The target is the dinitrogenase iron-molybdenum cofactor biosynthesis protein from a Spirochaetota bacterium, possibly just one domain of it: MNQQRNGLILAIATDDEKHFIKRHFGDARSYLIYQIDESGWKFLKKVKNNSEEEKMHADPVKARSISEILKEEGVQVLASKVFGPNIKRMIKKFACILVHEETIELGLDNLKLNYSVILERWKQGSERKPLKV

The starting binder was this antibody Fv: VH: EVQLVQSGAEVKKPGSSVKVSCKASGYTYSFLAIHWVRQAPGQSLEWIGYIALFSGETDYNQKFKNRATLTVDNPTNTAYMELSSLRSEDTAFYYCVNDQDHLQYWGQGTLVTVSS VL: DIQLTQSPSTLSASVGDRVTITCRASESLYKDLEDLLTWFQQKPGKAPKLLMYAGSNLASGVPSRFSGSGSGTEFTLTISSLQPDDFATYYCQQDVSDYWSFGQGTKVEVK

The predicted pose of the binder on its target:
Amino acid sequence: MNQQRNGLILAIATDDEKHFIKRHFGDARSYLIYQIDESGWKFLKKVKNNSEEEKMHADPVKARSISEILKEEGVQVLASKVFGPNIKRMIKKFACILVHEETIELGLDNLKLNYSVILERWKQGSERKPLKV
Amino acid sequence: EVQLVQSGAEVKKPGSSVKVSCKASGYTYSFLAIHWVRQAPGQSLEWIGYIALFSGETDYNQKFKNRATLTVDNPTNTAYMELSSLRSEDTAFYYCVNDQDHLQYWGQGTLVTVSS
Amino acid sequence: DIQLTQSPSTLSASVGDRVTITCRASESLYKDLEDLLTWFQQKPGKAPKLLMYAGSNLASGVPSRFSGSGSGTEFTLTISSLQPDDFATYYCQQDVSDYWSFGQGTKVEVK
Repeated sequence: MNQQRNGLILAIATDDEKHFIKRHFGDARSYLIYQIDESGWKFLKKVKNNSEEEKMHADPVKARSISEILKEEGVQVLASKVFGPNIKRMIKKFACILVHEETIELGLDNLKLNYSVILERWKQGSERKPLKV
Repeated sequence: EVQLVQSGAEVKKPGSSVKVSCKASGYTYSFLAIHWVRQAPGQSLEWIGYIALFSGETDYNQKFKNRATLTVDNPTNTAYMELSSLRSEDTAFYYCVNDQDHLQYWGQGTLVTVSS
Repeated sequence: DIQLTQSPSTLSASVGDRVTITCRASESLYKDLEDLLTWFQQKPGKAPKLLMYAGSNLASGVPSRFSGSGSGTEFTLTISSLQPDDFATYYCQQDVSDYWSFGQGTKVEVK
């Protein structure tokens, strides 16, 4: 696990790697993972959404949801324009941040500007509430 | 701790529309969803759709996608379900449901009767 | 779409009987280390009441004579000793996908 003292690991749900999806966070084709702090962000990797293929796995007990996959990647924060009803479970594992920007680049700019409140929301643990920025 | 109070029963003609309200009280849970479910007399439960109160996002059962509209008025904590082009088959109890992890709060139900 | 099939559709029983209701899903309801199946009780003219969540957990205020078991695609609701208050219709519901679905119901009637 690569962890940094002053950074957060963030996932963004996207179909085209340029825009936030307008559907449930869990329904995106892929997830872009960034490290972010108050000074900027760094792209880390892309994770494909294989949730349907995971359900078809021969051993369904070992099938992984997208939230488990992102947790294994060290993700702490989810940013999206949309969170569906599954937010009730996601807020227990992640800080969930609602953004209004259309593009990921503009969204990342806003997330950077709000880094301190996002960090405090992450630190609240399983009792955290989602945050609009 | 959440209470959902729905508007009263309605009698409608075929082809008209109905708008059922669902006022939530006793909380600060605007970040969760309201689902809408209906039940025709003597029949099983049927999911209509949801509105995510935090984001305003909606999605619908394909059966209702072109006739149902879910909205919310955040200042009054009131969700609405509007169903258009009513038919006799739409006669049912309509419920709003606030879905929290491992907890669900149901409104008391609103009977909508569609008859000529 | 995840289809839920309950059996039996109707069950006649007496006070004190052990009652078992099953719910079978068309695909696994296991997600995030939980089986996301919910049981409801409904009496005539009333909204459904939450009975059990995540397959086997009692909702607040539900008597311990109710229990749930099963995993993946097959789930069972059991009432160990039926009481007069338990004559009602029981539904299972899946909470795995964006689209809720419900079993067709099991009516428990006095014999």

The site combined a basic helical stretch (Lys88, Arg89, Lys92, Lys93), the segment from Lys81 to Pro85, and a patch around Leu98 and Pro130, along with His24 and residues from Lys55 to Glu68. Binder residues are labelled heavy-chain or light-chain, unlabelled residues are the target's, and numbering is sequential along each chain. All structures and binding outcomes here were computed, not measured.

In round 1, once heavy-chain D101G/light-chain L33F was in the sequence, predicted affinity was lower. Heavy-chain Asp101 had formed salt bridges with Arg89 and Lys92 and rested against Lys88, whereas glycine only grazed Lys88. Light-chain Phe33 gained packing and a backbone hydrogen bond with Glu68. Losing the aspartate's contacts may have outweighed that gain, but the replacements weren't separated. The start remained the incumbent, meaning the best design so far.

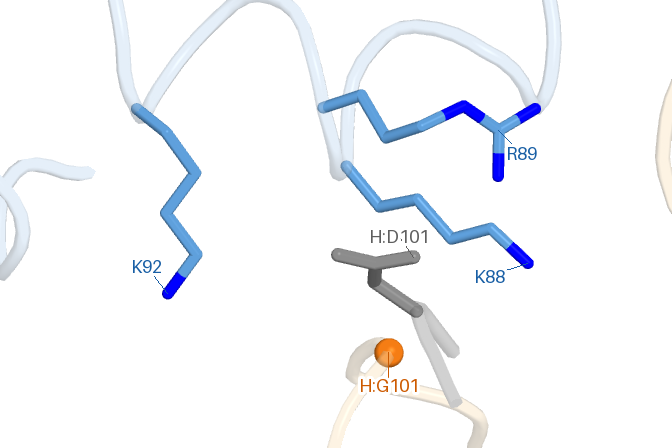
Heavy-chain D101G beside Lys88, Arg89 and Lys92, with the old side chain gray, the new one orange and target residues blue. Only one of the repeated predictions is pictured each time, with dashes for its possible hydrogen bonds; the description keeps to bonds found in a majority of the models.

Following light-chain L33I in round 2, the binder was predicted to bind about as strongly as before. The leucine's faint contact with Glu68 disappeared, so there was probably little to lose. Elsewhere, light-chain Glu27 gained a salt bridge to Lys55 and heavy-chain Phe54 lost contact with Ile87. The incumbent stayed.

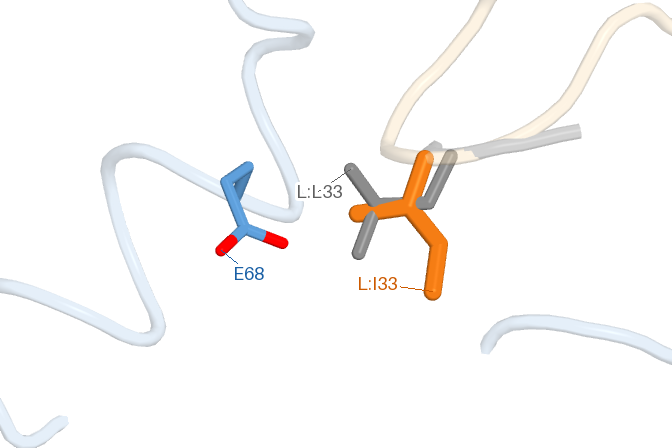
Light-chain L33I beside Glu68.

With heavy-chain A52L in place in round 3, the binder outbound the incumbent in the model. Alanine had hardly reached Phe83, while leucine settled against Gly84, and heavy-chain Glu57 gained a hydrogen bond to that glycine's backbone. Glycine leaves its backbone exposed, so a longer nonpolar side chain plausibly filled spare room there. Leucine was kept, although packing was lost between heavy-chain His35 and Pro85 and between heavy-chain Asp101 and Lys92.

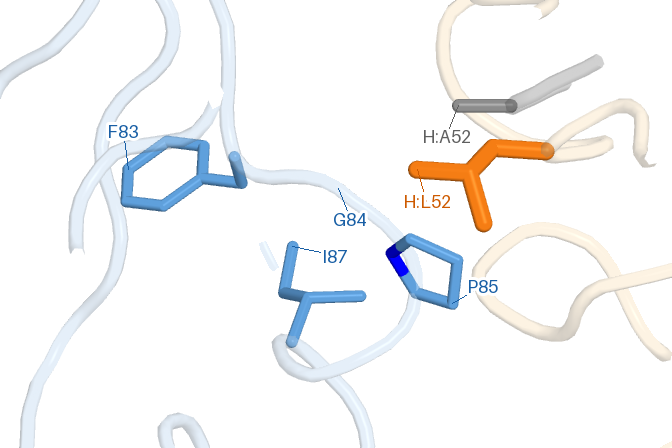
Heavy-chain A52L with Phe83, Gly84, Pro85 and Ile87.

Round 4 brought heavy-chain F31R; relative to the incumbent, predicted binding was essentially unchanged. Phenylalanine had lain against Ile91 and Pro130, and arginine found no lasting partner. Heavy-chain Leu32 picked up Ile91, which may have compensated. Arginine wasn't adopted.

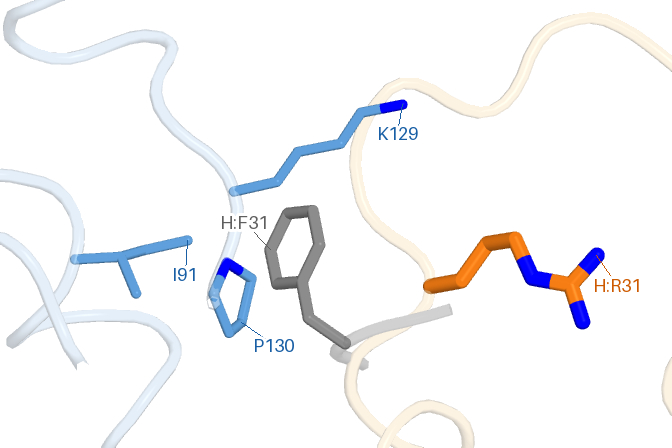
Heavy-chain F31R with Ile91, Lys129 and Pro130.

What light-chain Y30K did in round 5, basically, was leave predicted binding where it was. Tyrosine had only brushed Pro60 and Val61. Lysine packed against Val61, presumably through its hydrocarbon stem, but that didn't displace the incumbent.

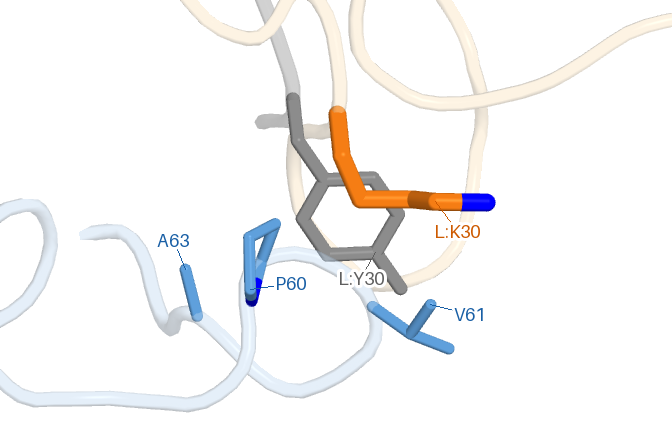
Light-chain Y30K with Pro60, Val61 and Ala63.

In round 6, heavy-chain F31Y/D99E probably left the binder holding on about as tightly, going by the prediction. Tyrosine retained Ile91 and Pro130 and added Lys129, while glutamate preserved the salt bridge to Lys88. However, heavy-chain Asp101 lost its Lys88 packing and Arg89 salt bridge, so gains and losses may have cancelled. The pair was set aside.

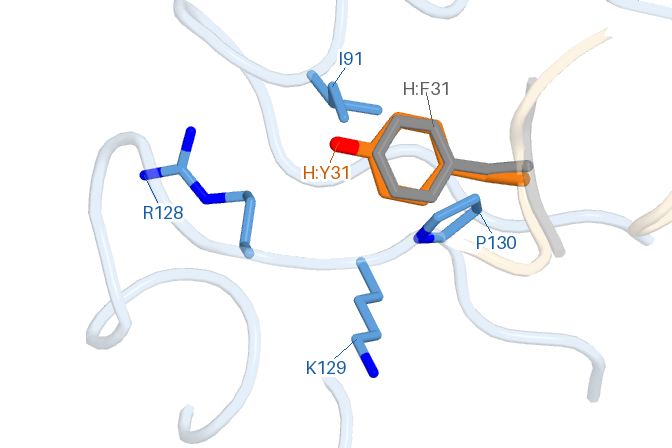
Heavy-chain F31Y with Ile91, Arg128, Lys129 and Pro130.

Once heavy-chain F54M went in for round 7, computed affinity was lower. The ring had contacted Leu98, Pro130, Leu131 and Lys132, and the residue's backbone had hydrogen-bonded to Lys132. Methionine held only the Leu98 and Lys132 packing, and heavy-chain Glu57 lost its bond to Gly84. A flexible chain apparently covered this patch less well than a broad ring, so phenylalanine stayed.

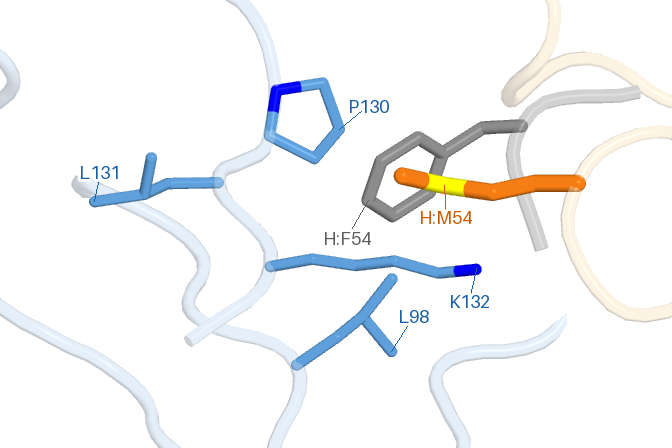
Heavy-chain F54M with Leu98, Pro130, Leu131 and Lys132.

Following heavy-chain F31Y/E57Q in round 8, the binder was predicted to bind more strongly. Tyrosine again added Lys129. Glutamine stayed against Val82 but traded glutamate's Gly84 bond for hydrogen bonds to the backbone of Lys81 and Phe83. An amide can both donate and accept, which may suit exposed backbone better than a carboxylate. Heavy-chain Ala33 and His35 also closed onto Pro85, and heavy-chain Leu52 onto Phe83. Both replacements were carried forward and shared the credit.

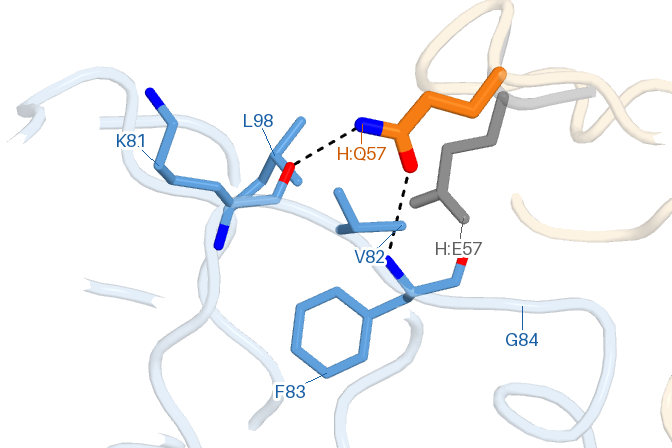
Heavy-chain E57Q with Lys81 through Gly84 and Leu98.

Round 9 tried heavy-chain Q57E/Q104E; against the incumbent, predicted binding deteriorated. The restored glutamate hydrogen-bonded to His24 and the backbone of Phe83 and Gly84, but the Lys81 bond and the newly gained packing on Pro85 and Phe83 vanished. Heavy-chain position 104 had no stable contact either way. This supported glutamine at heavy-chain 57, though the second added charge could also have mattered. Neither replacement was kept.

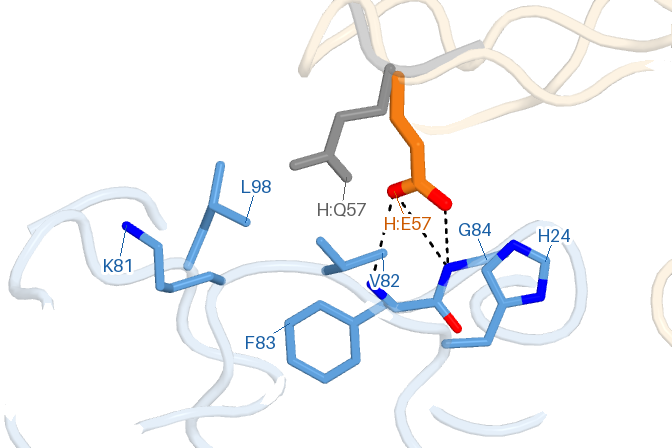
Heavy-chain Q57E with His24, Lys81 through Gly84 and Leu98.

With heavy-chain D101L and light-chain A59H/V96Y in place in round 10, the modelled binder appeared to outbind the incumbent. Leucine gave up the salt bridges to Arg89 and Lys92 but still lay against Lys92, whose long stem can accommodate a nonpolar neighbor. Light-chain position 59 stayed out of contact, and light-chain 96 swapped a glancing touch on Arg89 for one on Lys55. Light-chain Tyr30 and Asp32 gained packing on Val61 and Glu68 respectively, the latter losing a hydrogen bond to Ser67. All three replacements were kept. None could be credited alone, but those two salt bridges were evidently dispensable in this combination.

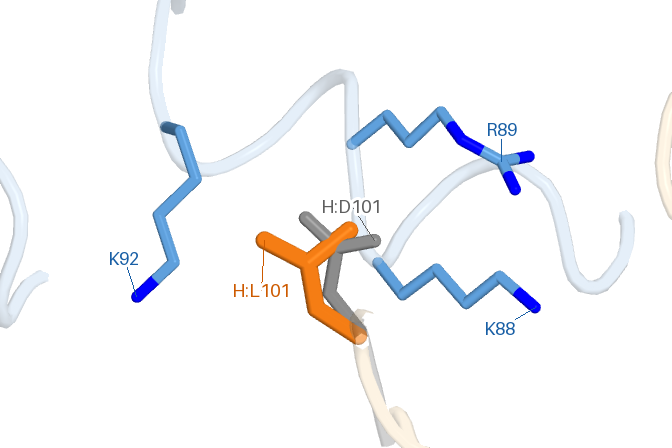
Heavy-chain D101L with Lys88, Arg89 and Lys92.

What heavy-chain L103T did in round 11 was leave computed binding about as it was. Neither side chain engaged the target in any lasting way, and leucine stayed.

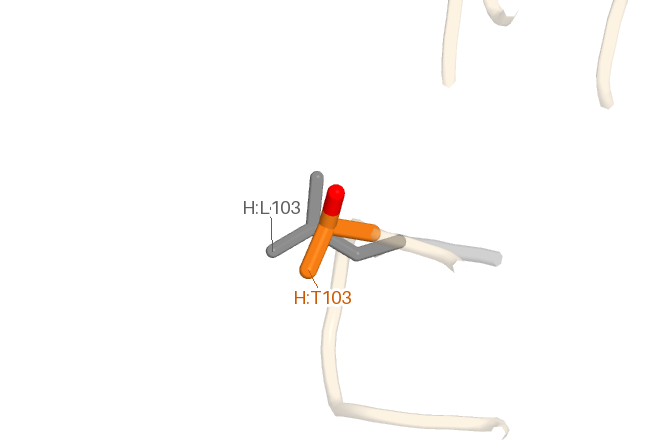
Heavy-chain L103T, with no target residue near enough to draw.

In round 12, light-chain D95A left the binder with a far weaker predicted grip. Aspartate had made salt bridges to both Lys88 and Arg89, plus a backbone hydrogen bond to Arg89, and alanine retained none of them. A new bridge from light-chain Glu34 to Arg89 didn't make up the loss, suggesting that the acid's exact placement mattered. The incumbent stood.

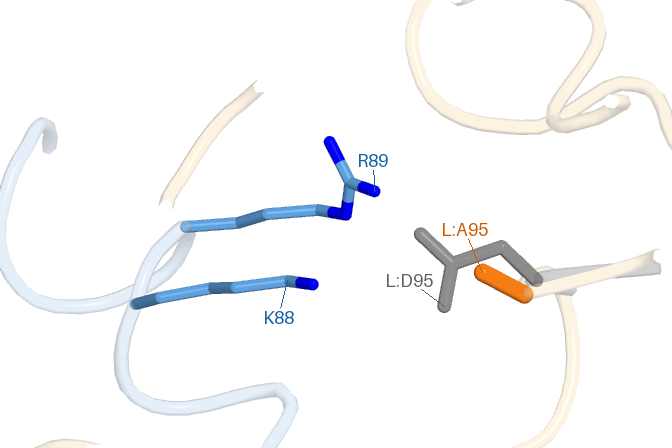
Light-chain D95A with Lys88 and Arg89.

Once light-chain K31S/L33K was introduced in round 13, expected affinity was about the same. Serine reduced the old lysine's packing on Ser65 to a light touch, while the new lysine just reached Glu68, where leucine had made no consistent contact. These seemed to be marginal interactions, and the pair wasn't retained.

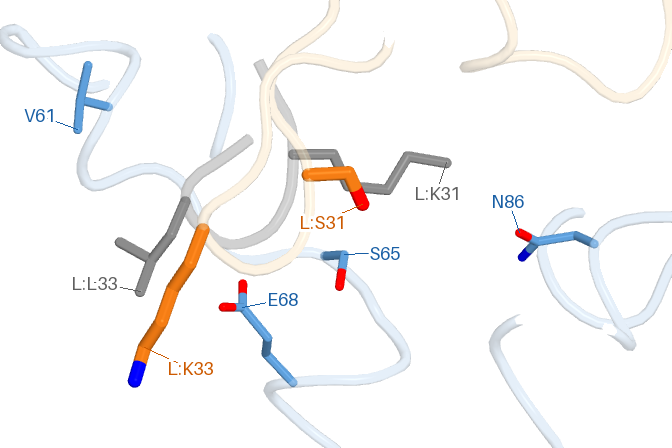
Light-chain K31S/L33K with Val61, Ser65, Glu68 and Asn86.

Following heavy-chain L32D/light-chain L33K in round 14, the binder was computed to bind more strongly. Heavy-chain position 32 had no persistent target contact before or after, and light-chain Lys33 again only skimmed Glu68, so the contacts didn't explain the gain. Loop shape or longer-range electrostatics might have contributed. Both replacements joined the incumbent.

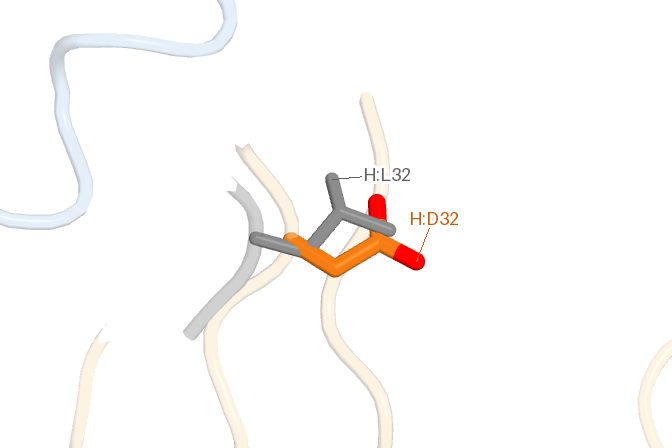
Heavy-chain L32D, with no target residue near enough to draw.

With light-chain Y30W in place in round 15, the binder appeared to match the incumbent's predicted binding. Tyrosine by then packed against Pro60 and Val61. Tryptophan kept Val61 and hydrogen-bonded to its backbone but let go of Pro60, apparently an even trade. Tyrosine stayed.

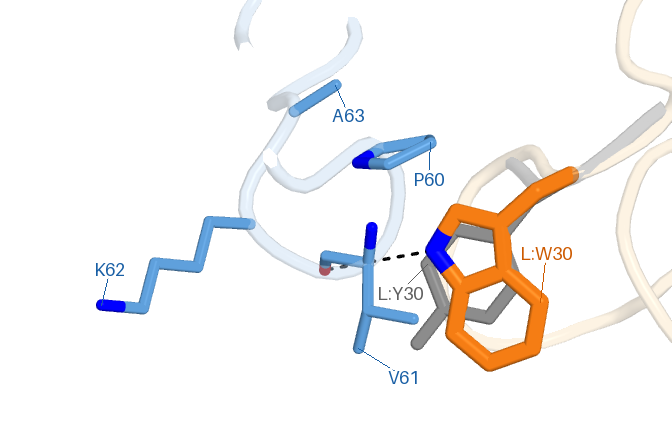
Light-chain Y30W with Pro60 through Ala63.

Round 16 tested light-chain D32P; relative to the incumbent, modelled binding deteriorated. Aspartate had hydrogen-bonded to Ser65 and formed a salt bridge with Lys93, despite sitting near the similarly charged Glu68. Proline kept only the Glu68 packing. The polar contacts were probably worth more than relief from repulsion, and proline may also have strained the loop. It was dropped.

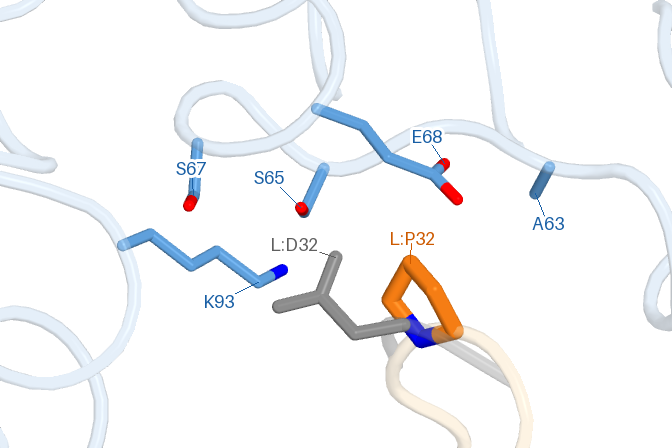
Light-chain D32P with Ser65, Ser67, Glu68 and Lys93.

What heavy-chain F54V did in round 17, basically, was reduce predicted binding. Valine reached Leu98 and Pro130 but lost Leu131 and Lys132, including the backbone hydrogen bond. As with methionine, being hydrophobic seemed insufficient without the ring's breadth, and phenylalanine was retained.

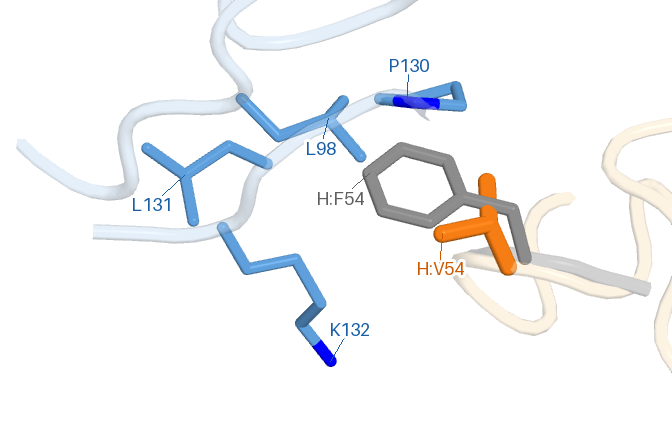
Heavy-chain F54V with Leu98, Pro130, Leu131 and Lys132.

The best design overall came from round 14 and carried heavy-chain F31Y/L32D/A52L/E57Q/D101L and light-chain L33K/A59H/V96Y. It was predicted to bind far better than the start, with a confidently modelled interface: VH: EVQLVQSGAEVKKPGSSVKVSCKASGYTYSYDAIHWVRQAPGQSLEWIGYILLFSGQTDYNQKFKNRATLTVDNPTNTAYMELSSLRSEDTAFYYCVNDQLHLQYWGQGTLVTVSS VL: DIQLTQSPSTLSASVGDRVTITCRASESLYKDKEDLLTWFQQKPGKAPKLLMYAGSNLHSGVPSRFSGSGSGTEFTLTISSLQPDDFATYYCQQDYSDYWSFGQGTKVEVK

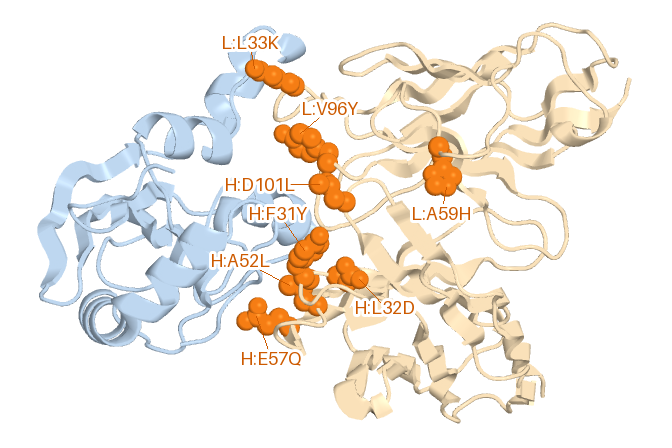
The whole final complex, with the target pale blue, the binder pale orange and side chains that differ from the start as orange spheres.

For this target, the predictions favored well-placed acids facing the basic helix, above all light-chain Asp95 at Lys88 and Arg89, and also light-chain Asp32 at Lys93 and Ser65. Heavy-chain 99 paired with Lys88 as either acid, while heavy-chain 101 could be leucine. They also favored the ring of heavy-chain Phe54 across Leu98 and Pro130 to Lys132, heavy-chain Leu52 against Phe83 and Gly84, and probably an amide at heavy-chain 57 for the neighboring target backbone. Heavy-chain 31 and light-chain 30 tolerated both aromatic and basic side chains. The things to avoid were removing those two light-chain acids, swapping the heavy-chain 54 ring for a smaller or more flexible side chain, and possibly cutting heavy-chain 101 back to glycine.